Researcher: A tryptophan sits among leucines, valines and glutamates in a largely helical site on our target, a bacterial DUF2007 domain-containing protein.

The target sequence is: MATSRGDDELVELAVAPNEVVAALWRGVLEEAGIPVLVKVLGLGHAYWSTFAAEHALYVRRRDSARARELLEALETEP

The starting nanobody, numbered sequentially rather than by an antibody scheme, is: EVQLVESGGGVVQPGGSLRLSCAASGFTIGSYSMSWVRQAPGKGPEWVSSIISRGNTTLYADSVKGRFTISRDNSKNTLYLQMNSLRPEDTALYYCAKEPGLYGKEFYSSQGTLVTVSS

A model of the two together, with the target as the first chain:
């Protein structure tokens, strides 16, 4: 399948409220073959504790729809 | 109030087995995706396994596939992790978590139970 240039761009998928949720989401996504970049957010992230800091997860645009579906499957559900 | 209380940790030799339990209160465990997470000394948290509320699909990290089994018993409102063929690298604090999902914001986890695999 031919990729467009925008398909390789990293896009923000979600913001995890802490390091544990980021690890959970990253684990599920990477197990499904979706590479994930995780960035720690906030002014004190480098010097406080990464455990409590929000973590932004990025995926390539071509993976974003599938990644969102996987995270939505983790929802409480009817 | 949501609570998760885990048990079943301990010291075991390589090749041994343990079964972890995580009793939930304050919510119905079958209505949510649930996960096991572990954290080895000095390391960040590592996702181990999840059971998805829809269809009861189970997911495993490559490092534990074929050795660990996640399950739940809705009548007891309890999540389980059966751990077989344990290795020293499985040594960690293990805890269960209620998945917040993409749109849920609250994270709940148990305090954790220590599993030590050493000869």

Modeller: Every structure and binding effect we discuss is computed, not measured.

Researcher: The first design edits the nanobody from S to R at position 31, S to N at 35, S to T at 50 and G to D at 104. What happens?

Modeller: S31 shares a backbone hydrogen bond with target E77, S35 and S50 graze the target, and G104 has no steady partner. The ranking is essentially unchanged, so the start remains the current lead. R31 bonds to target T76 instead and N35 meets target L24, possibly an even trade.

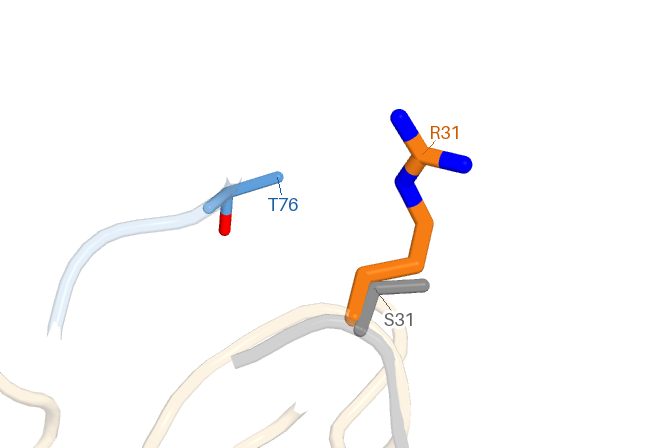
S to R at position 31 beside target T76, with the old side chain gray, the new orange and the target blue. Only one of the repeated predictions is pictured each time, with dashes for its possible hydrogen bonds; the description keeps to bonds found in a majority of the models.

Researcher: What about S to N at position 31, Y to H at 32, S to T at 53 and P to A at 100?

Modeller: The originals contact target E77, T76, E75 and V21, respectively. This design ranks higher and becomes the current lead. A100 rests against target L24 and makes a backbone hydrogen bond to W25. Removing proline may free the loop, though no edit is isolated.

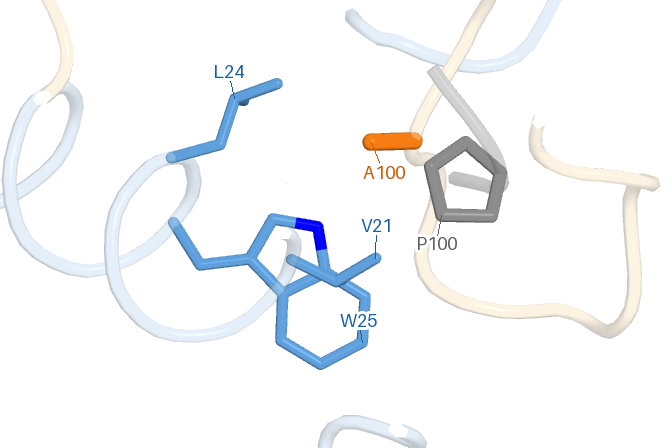
P to A at position 100, with target V21, L24 and W25.

Researcher: And F to R at position 107?

Modeller: F107 lies against target V20 and V21. The edit is expected to enhance affinity and is kept. Arginine only brushes those valines, but the nanobody shifts, bringing its W47 onto target V20 and A23 and its T57 onto target E31. The benefit may come from that repositioning.

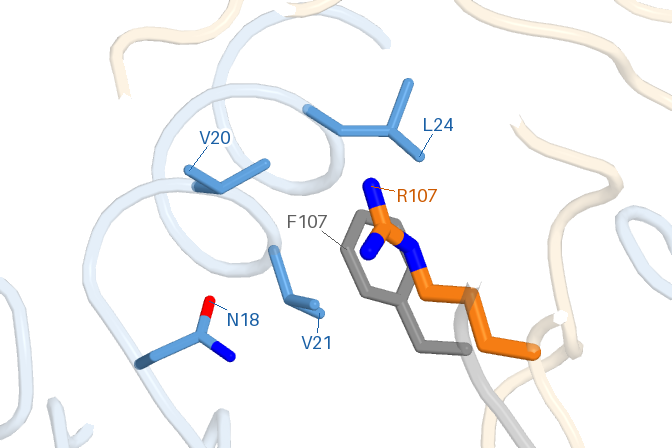
F to R at position 107, with target V20 and V21.

Researcher: S to M at position 33, with R to Y at 54?

Modeller: S33 touches target L74 and hydrogen-bonds to its backbone, while R54 skims target A73. The calculation strongly disfavors the pair. No reliable arrangement emerges; methionine may be too long for serine's space, but tyrosine could also contribute.

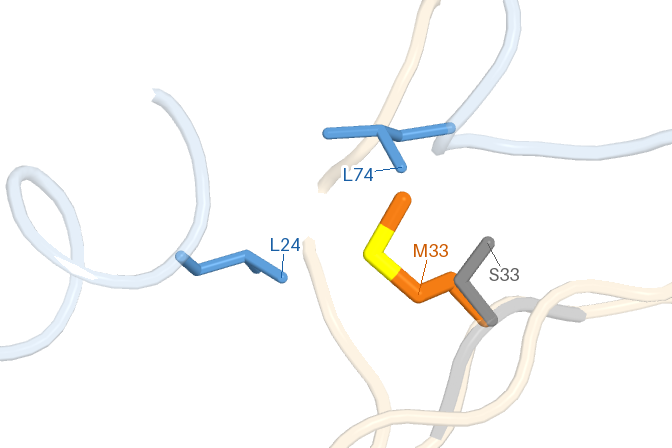
S to M at position 33, overlaid on the earlier pose, with target L24 and L74.

Researcher: T to R at position 57, with G to N at 104?

Modeller: T57 leans on target E31, and G104 grazes target E75. This ranks far lower, with no dependable placement. Arginine near glutamate looks attractive, and the contacts do not explain the result.

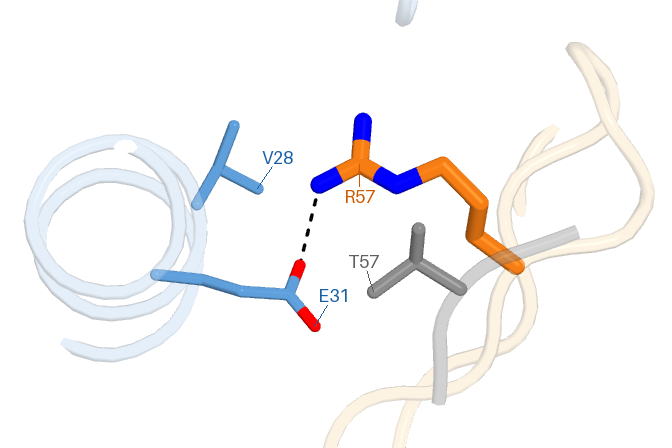
T to R at position 57, with target V28 and E31.

Researcher: How does I to Y at position 52 fare?

Modeller: I52 nestles against target V28 and L74. Tyrosine is computed to be highly unfavorable. The complex becomes uncertain, perhaps because this hydrophobic space cannot hold a large ring.

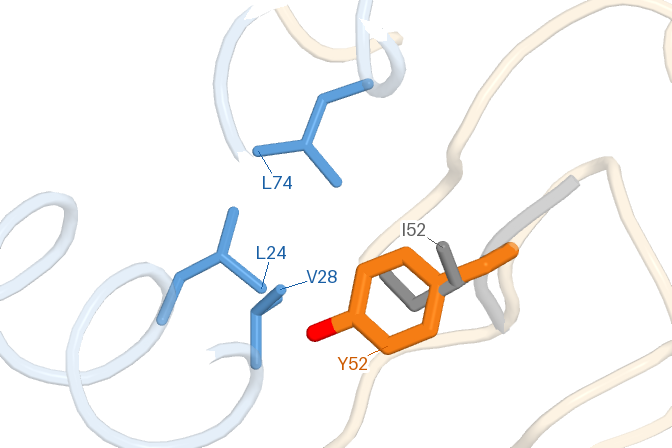
I to Y at position 52, overlaid on the earlier pose, with target V28 and L74.

Researcher: Take A to F at position 100, G to L at 101, L to N at 102 and R to F at 107.

Modeller: A100 and R107 touch lightly, G101 makes a backbone bond to target E75, and L102 sits against target W25, L71 and E72. The set ranks much lower. In a shifted pose, both phenylalanines find hydrophobic partners, but N102 merely skims target E75 and the backbone bond at 101 disappears. Those losses plausibly outweigh the gains.

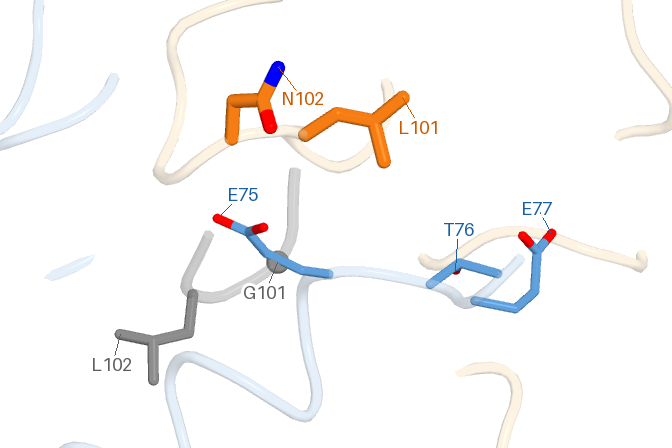
L to N at position 102 and G to L at 101, with the old binder overlaid on the new pose near target E75, T76 and E77.

Researcher: And L to H at position 102 alone?

Modeller: Besides its side-chain packing, L102 bonds backbone to backbone with target L71. Histidine is expected to reduce affinity sharply. No convincing pose remains, suggesting that a polar ring cannot stand in for leucine here.

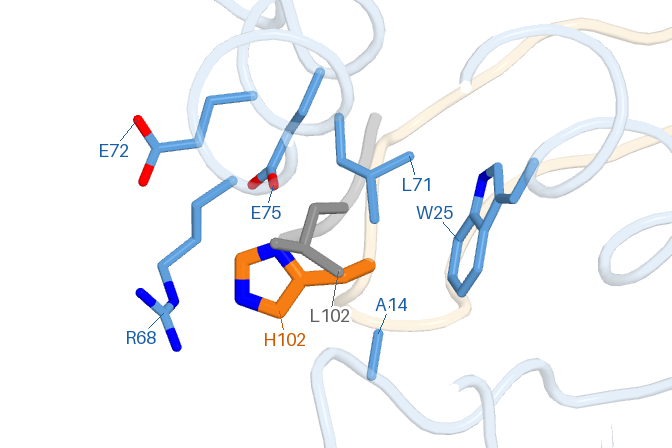
L to H at position 102, with target W25, L71 and E72.

Researcher: H to N at position 32, with S to N at 35?

Modeller: The old residues lightly touch target T76 and L24, respectively. The pair is heavily disfavored by the calculation. N35 settles against target L24, but the pose moves and nanobody S33, W47 and T57 lose packing. Tightening one spot may loosen others.

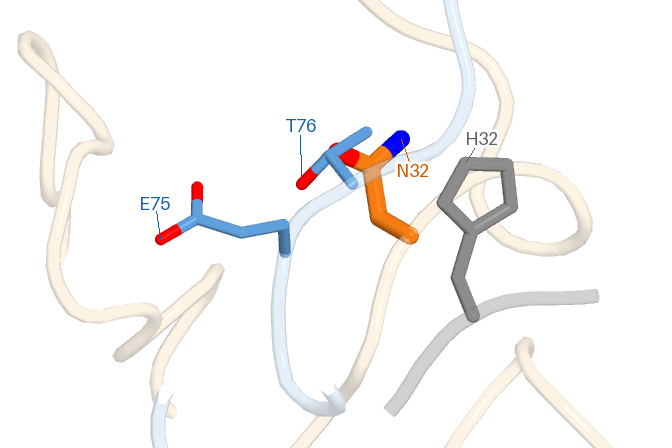
H to N at position 32, with target E75 and T76.

Researcher: What of S to V at position 33, I to M at 52, T to D at 57 and G to K at 104?

Modeller: S33 bonds to target L74, I52 contacts target V28 and L74, T57 meets target E31, and G104 brushes target E75. The combination is computed to be very unfavorable. V33 lacks the hydrogen bond, M52 keeps only target V28, and D57 and K104 have no steady partners. Repulsion between D57 and target E31 may contribute.

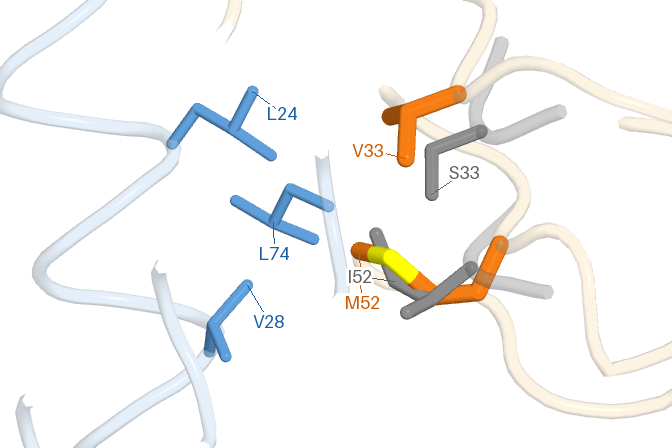
I to M at position 52 and S to V at 33, with target V28 and L74.

Researcher: S to A at position 33, with I to L at 52?

Modeller: Both old residues touch target L74, and I52 also reaches target V28. The calculation favors this design, making it the current lead. A33 bonds backbone to backbone with target L74, L52 retains V28, and nanobody N31 and T53 gain hydrogen bonds to target T76 and A73. Together, the edits may let the backbones align more closely.

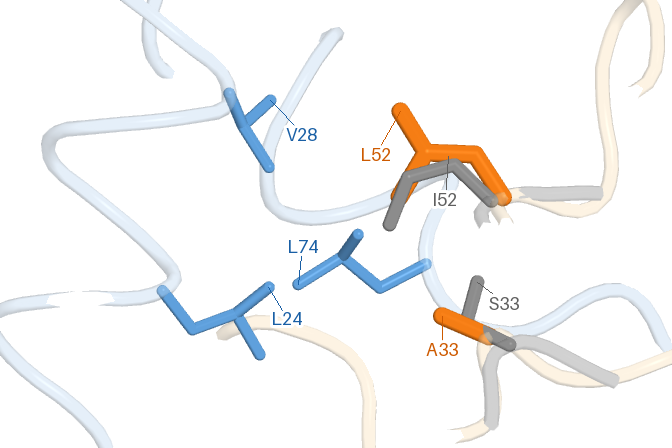
I to L at position 52 and S to A at 33, with target V28 and L74.

Researcher: L to D at position 102, with G to H at 104?

Modeller: L102 now lies among target W25, R68, L71 and E72, while G104 skims target E75. A large reduction in affinity is expected. The placement is unresolved, and burying a charge in leucine's place is a likely cost.

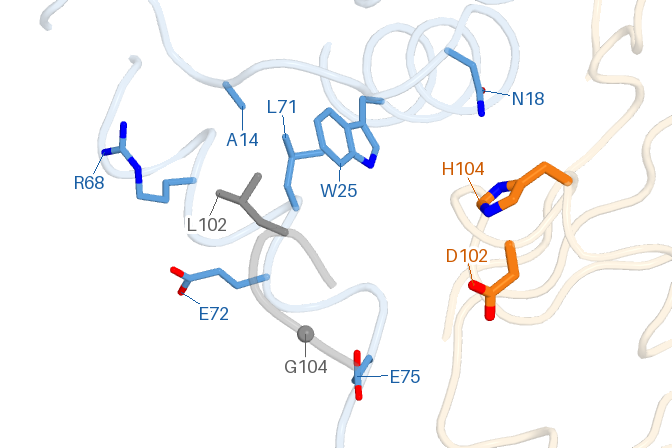
L to D at position 102 and G to H at 104, overlaid on the earlier pose, with target W25, L71 and E75.

Researcher: K to E at position 105?

Modeller: K105 makes only glancing contact with target E75. The edit ranks far lower. It puts two negative charges close together, so repulsion is the probable cause.

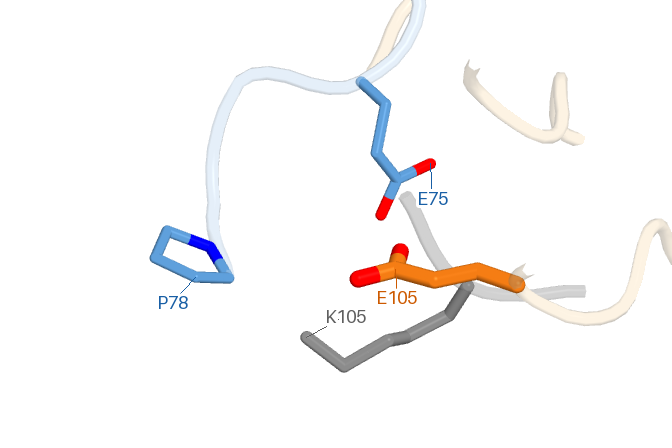
K to E at position 105, with the old binder overlaid on the new pose near target E75 and P78.

Researcher: L to V at position 52?

Modeller: L52 rests on target V28. Valine ranks lower. It contacts target L74 instead, apparently too short to reach V28.

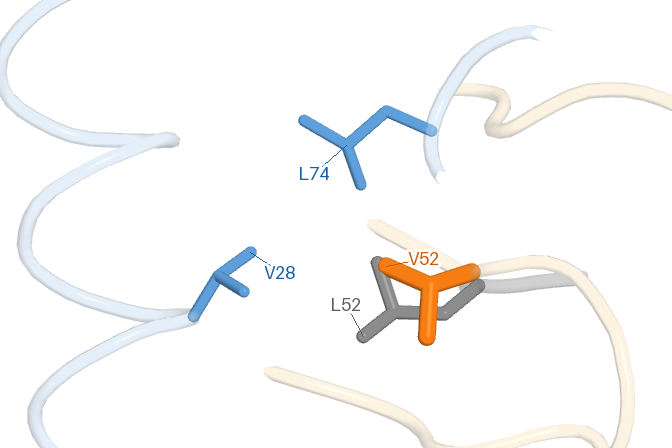
L to V at position 52, with target V28 and L74.

Researcher: S to G at position 50, with L to I at 102?

Modeller: S50 grazes target L24, and L102 occupies the pocket by target W25. This is strongly disfavored by the calculation. G50 loses contact, while I102 touches target A14, L71 and E72 but gives up W25, R68 and the backbone bond. Isoleucine's branching may fit poorly, though glycine could also matter.

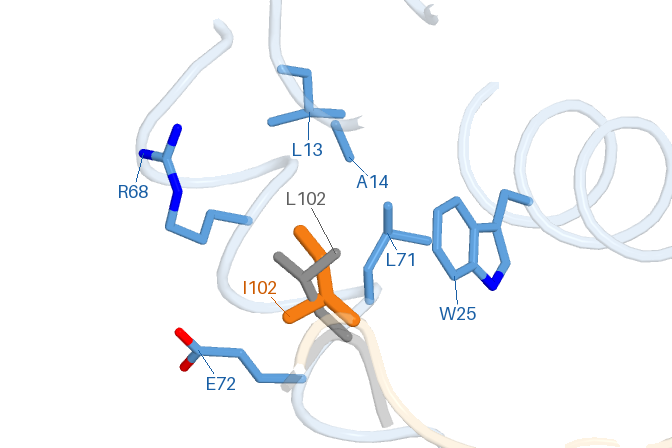
L to I at position 102, with target A14, W25, L71 and E72.

Researcher: A to M at position 33, with L to Y at 102?

Modeller: A33 and L102 pack against and hydrogen-bond to target L74 and L71, respectively. The design falls far down the ranking. It has no trustworthy pose, and either larger side chain might push the backbones apart.

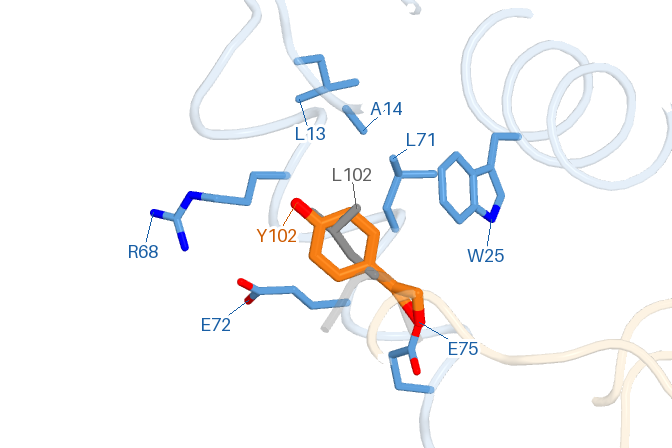
L to Y at position 102, with target W25, R68 and L71.

Researcher: Consider N to D at position 31, A to S at 33, A to D at 100 and K to I at 105.

Modeller: N31 and A33 bond to target T76 and L74, while A100 and K105 brush target E75. These edits are expected to reduce affinity greatly. The nanobody shifts, those bonds vanish, and neither aspartate holds a contact. Added negative charge may suit this acidic stretch poorly.

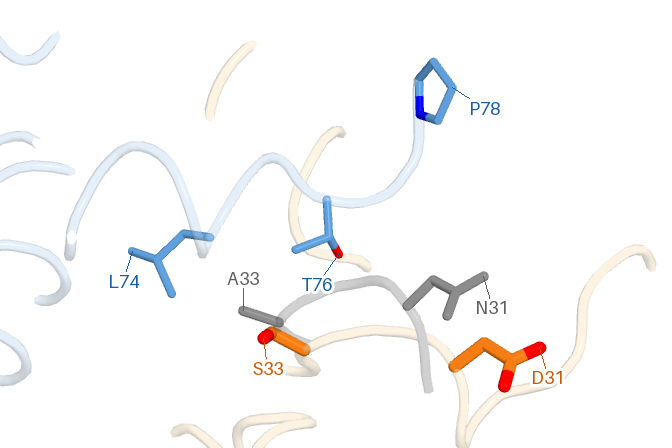
N to D at position 31 and A to S at 33, with target L74 and T76.

Researcher: A to F at position 100, with L to N at 102?

Modeller: A100 skims target L74 and E75, and L102 fills the pocket beside target W25. The pair is computed to be highly unfavorable. No clear arrangement results, possibly because asparagine cannot supply leucine's hydrophobic packing.

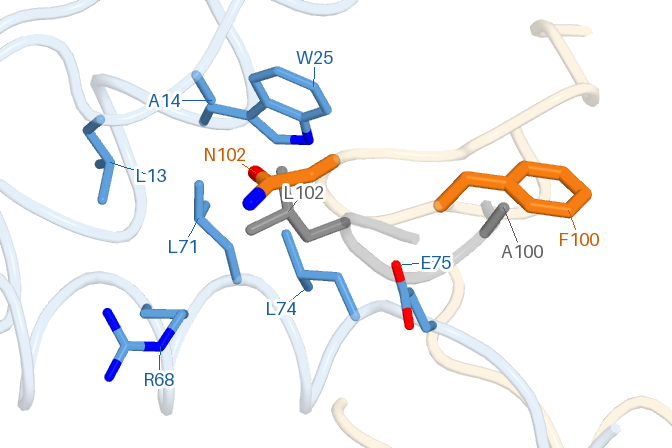
L to N at position 102 and A to F at 100, with target W25, L71 and L74.

Researcher: And A to F at position 100 and L to N at 102, plus G to S at 30 and A to S at 33?

Modeller: G30 has no stable partner, A33 bonds to target L74, and A100 and L102 sit as just described. This also ranks far below the current lead. The pose is again uncertain, so the serines do not appear to compensate.

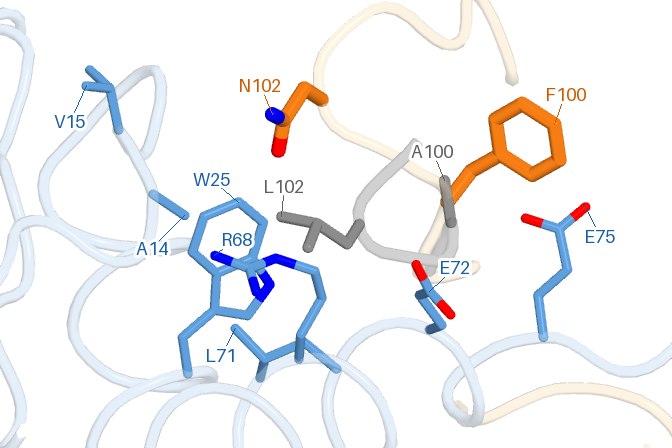
L to N at position 102 and A to F at 100, overlaid on the earlier pose, with target W25, L71 and E75.

Researcher: Which design is best overall?

Modeller: The one carrying N31, H32, A33, L52, T53, A100 and R107. It ranks far above the start, with moderate confidence in its predicted interface.

Its sequence is: EVQLVESGGGVVQPGGSLRLSCAASGFTIGNHAMSWVRQAPGKGPEWVSSILTRGNTTLYADSVKGRFTISRDNSKNTLYLQMNSLRPEDTALYYCAKEAGLYGKERYSSQGTLVTVSS

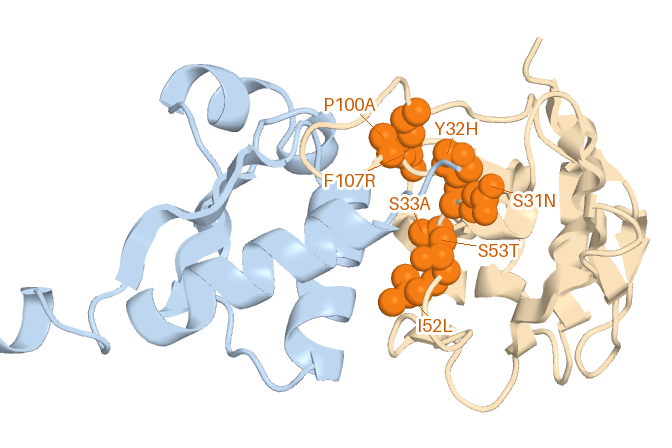
The whole final complex, with the target pale blue, the binder pale orange and side chains that differ from the start as orange spheres.

Researcher: What does this target want from a binder?

Modeller: The predictions favor leucine at nanobody position 102, against target W25, R68, L71 and E72. They favor a small residue at 33 paired with leucine at 52, and hydrogen bonds from nanobody positions 31, 33, 53 and 101 along target A73 to T76. Nanobody V37, W47 and L59 provide hydrophobic cover for the target helix from V20 to E31. Arginine is preferred to phenylalanine at 107, and alanine at 100 belongs to a favored combination.

The predictions argue against tyrosine or valine at 52 and an acidic residue at 105. Every design replacing L102 or putting a bulkier residue than serine at 33 also ranks far lower, although most of those carry other edits too.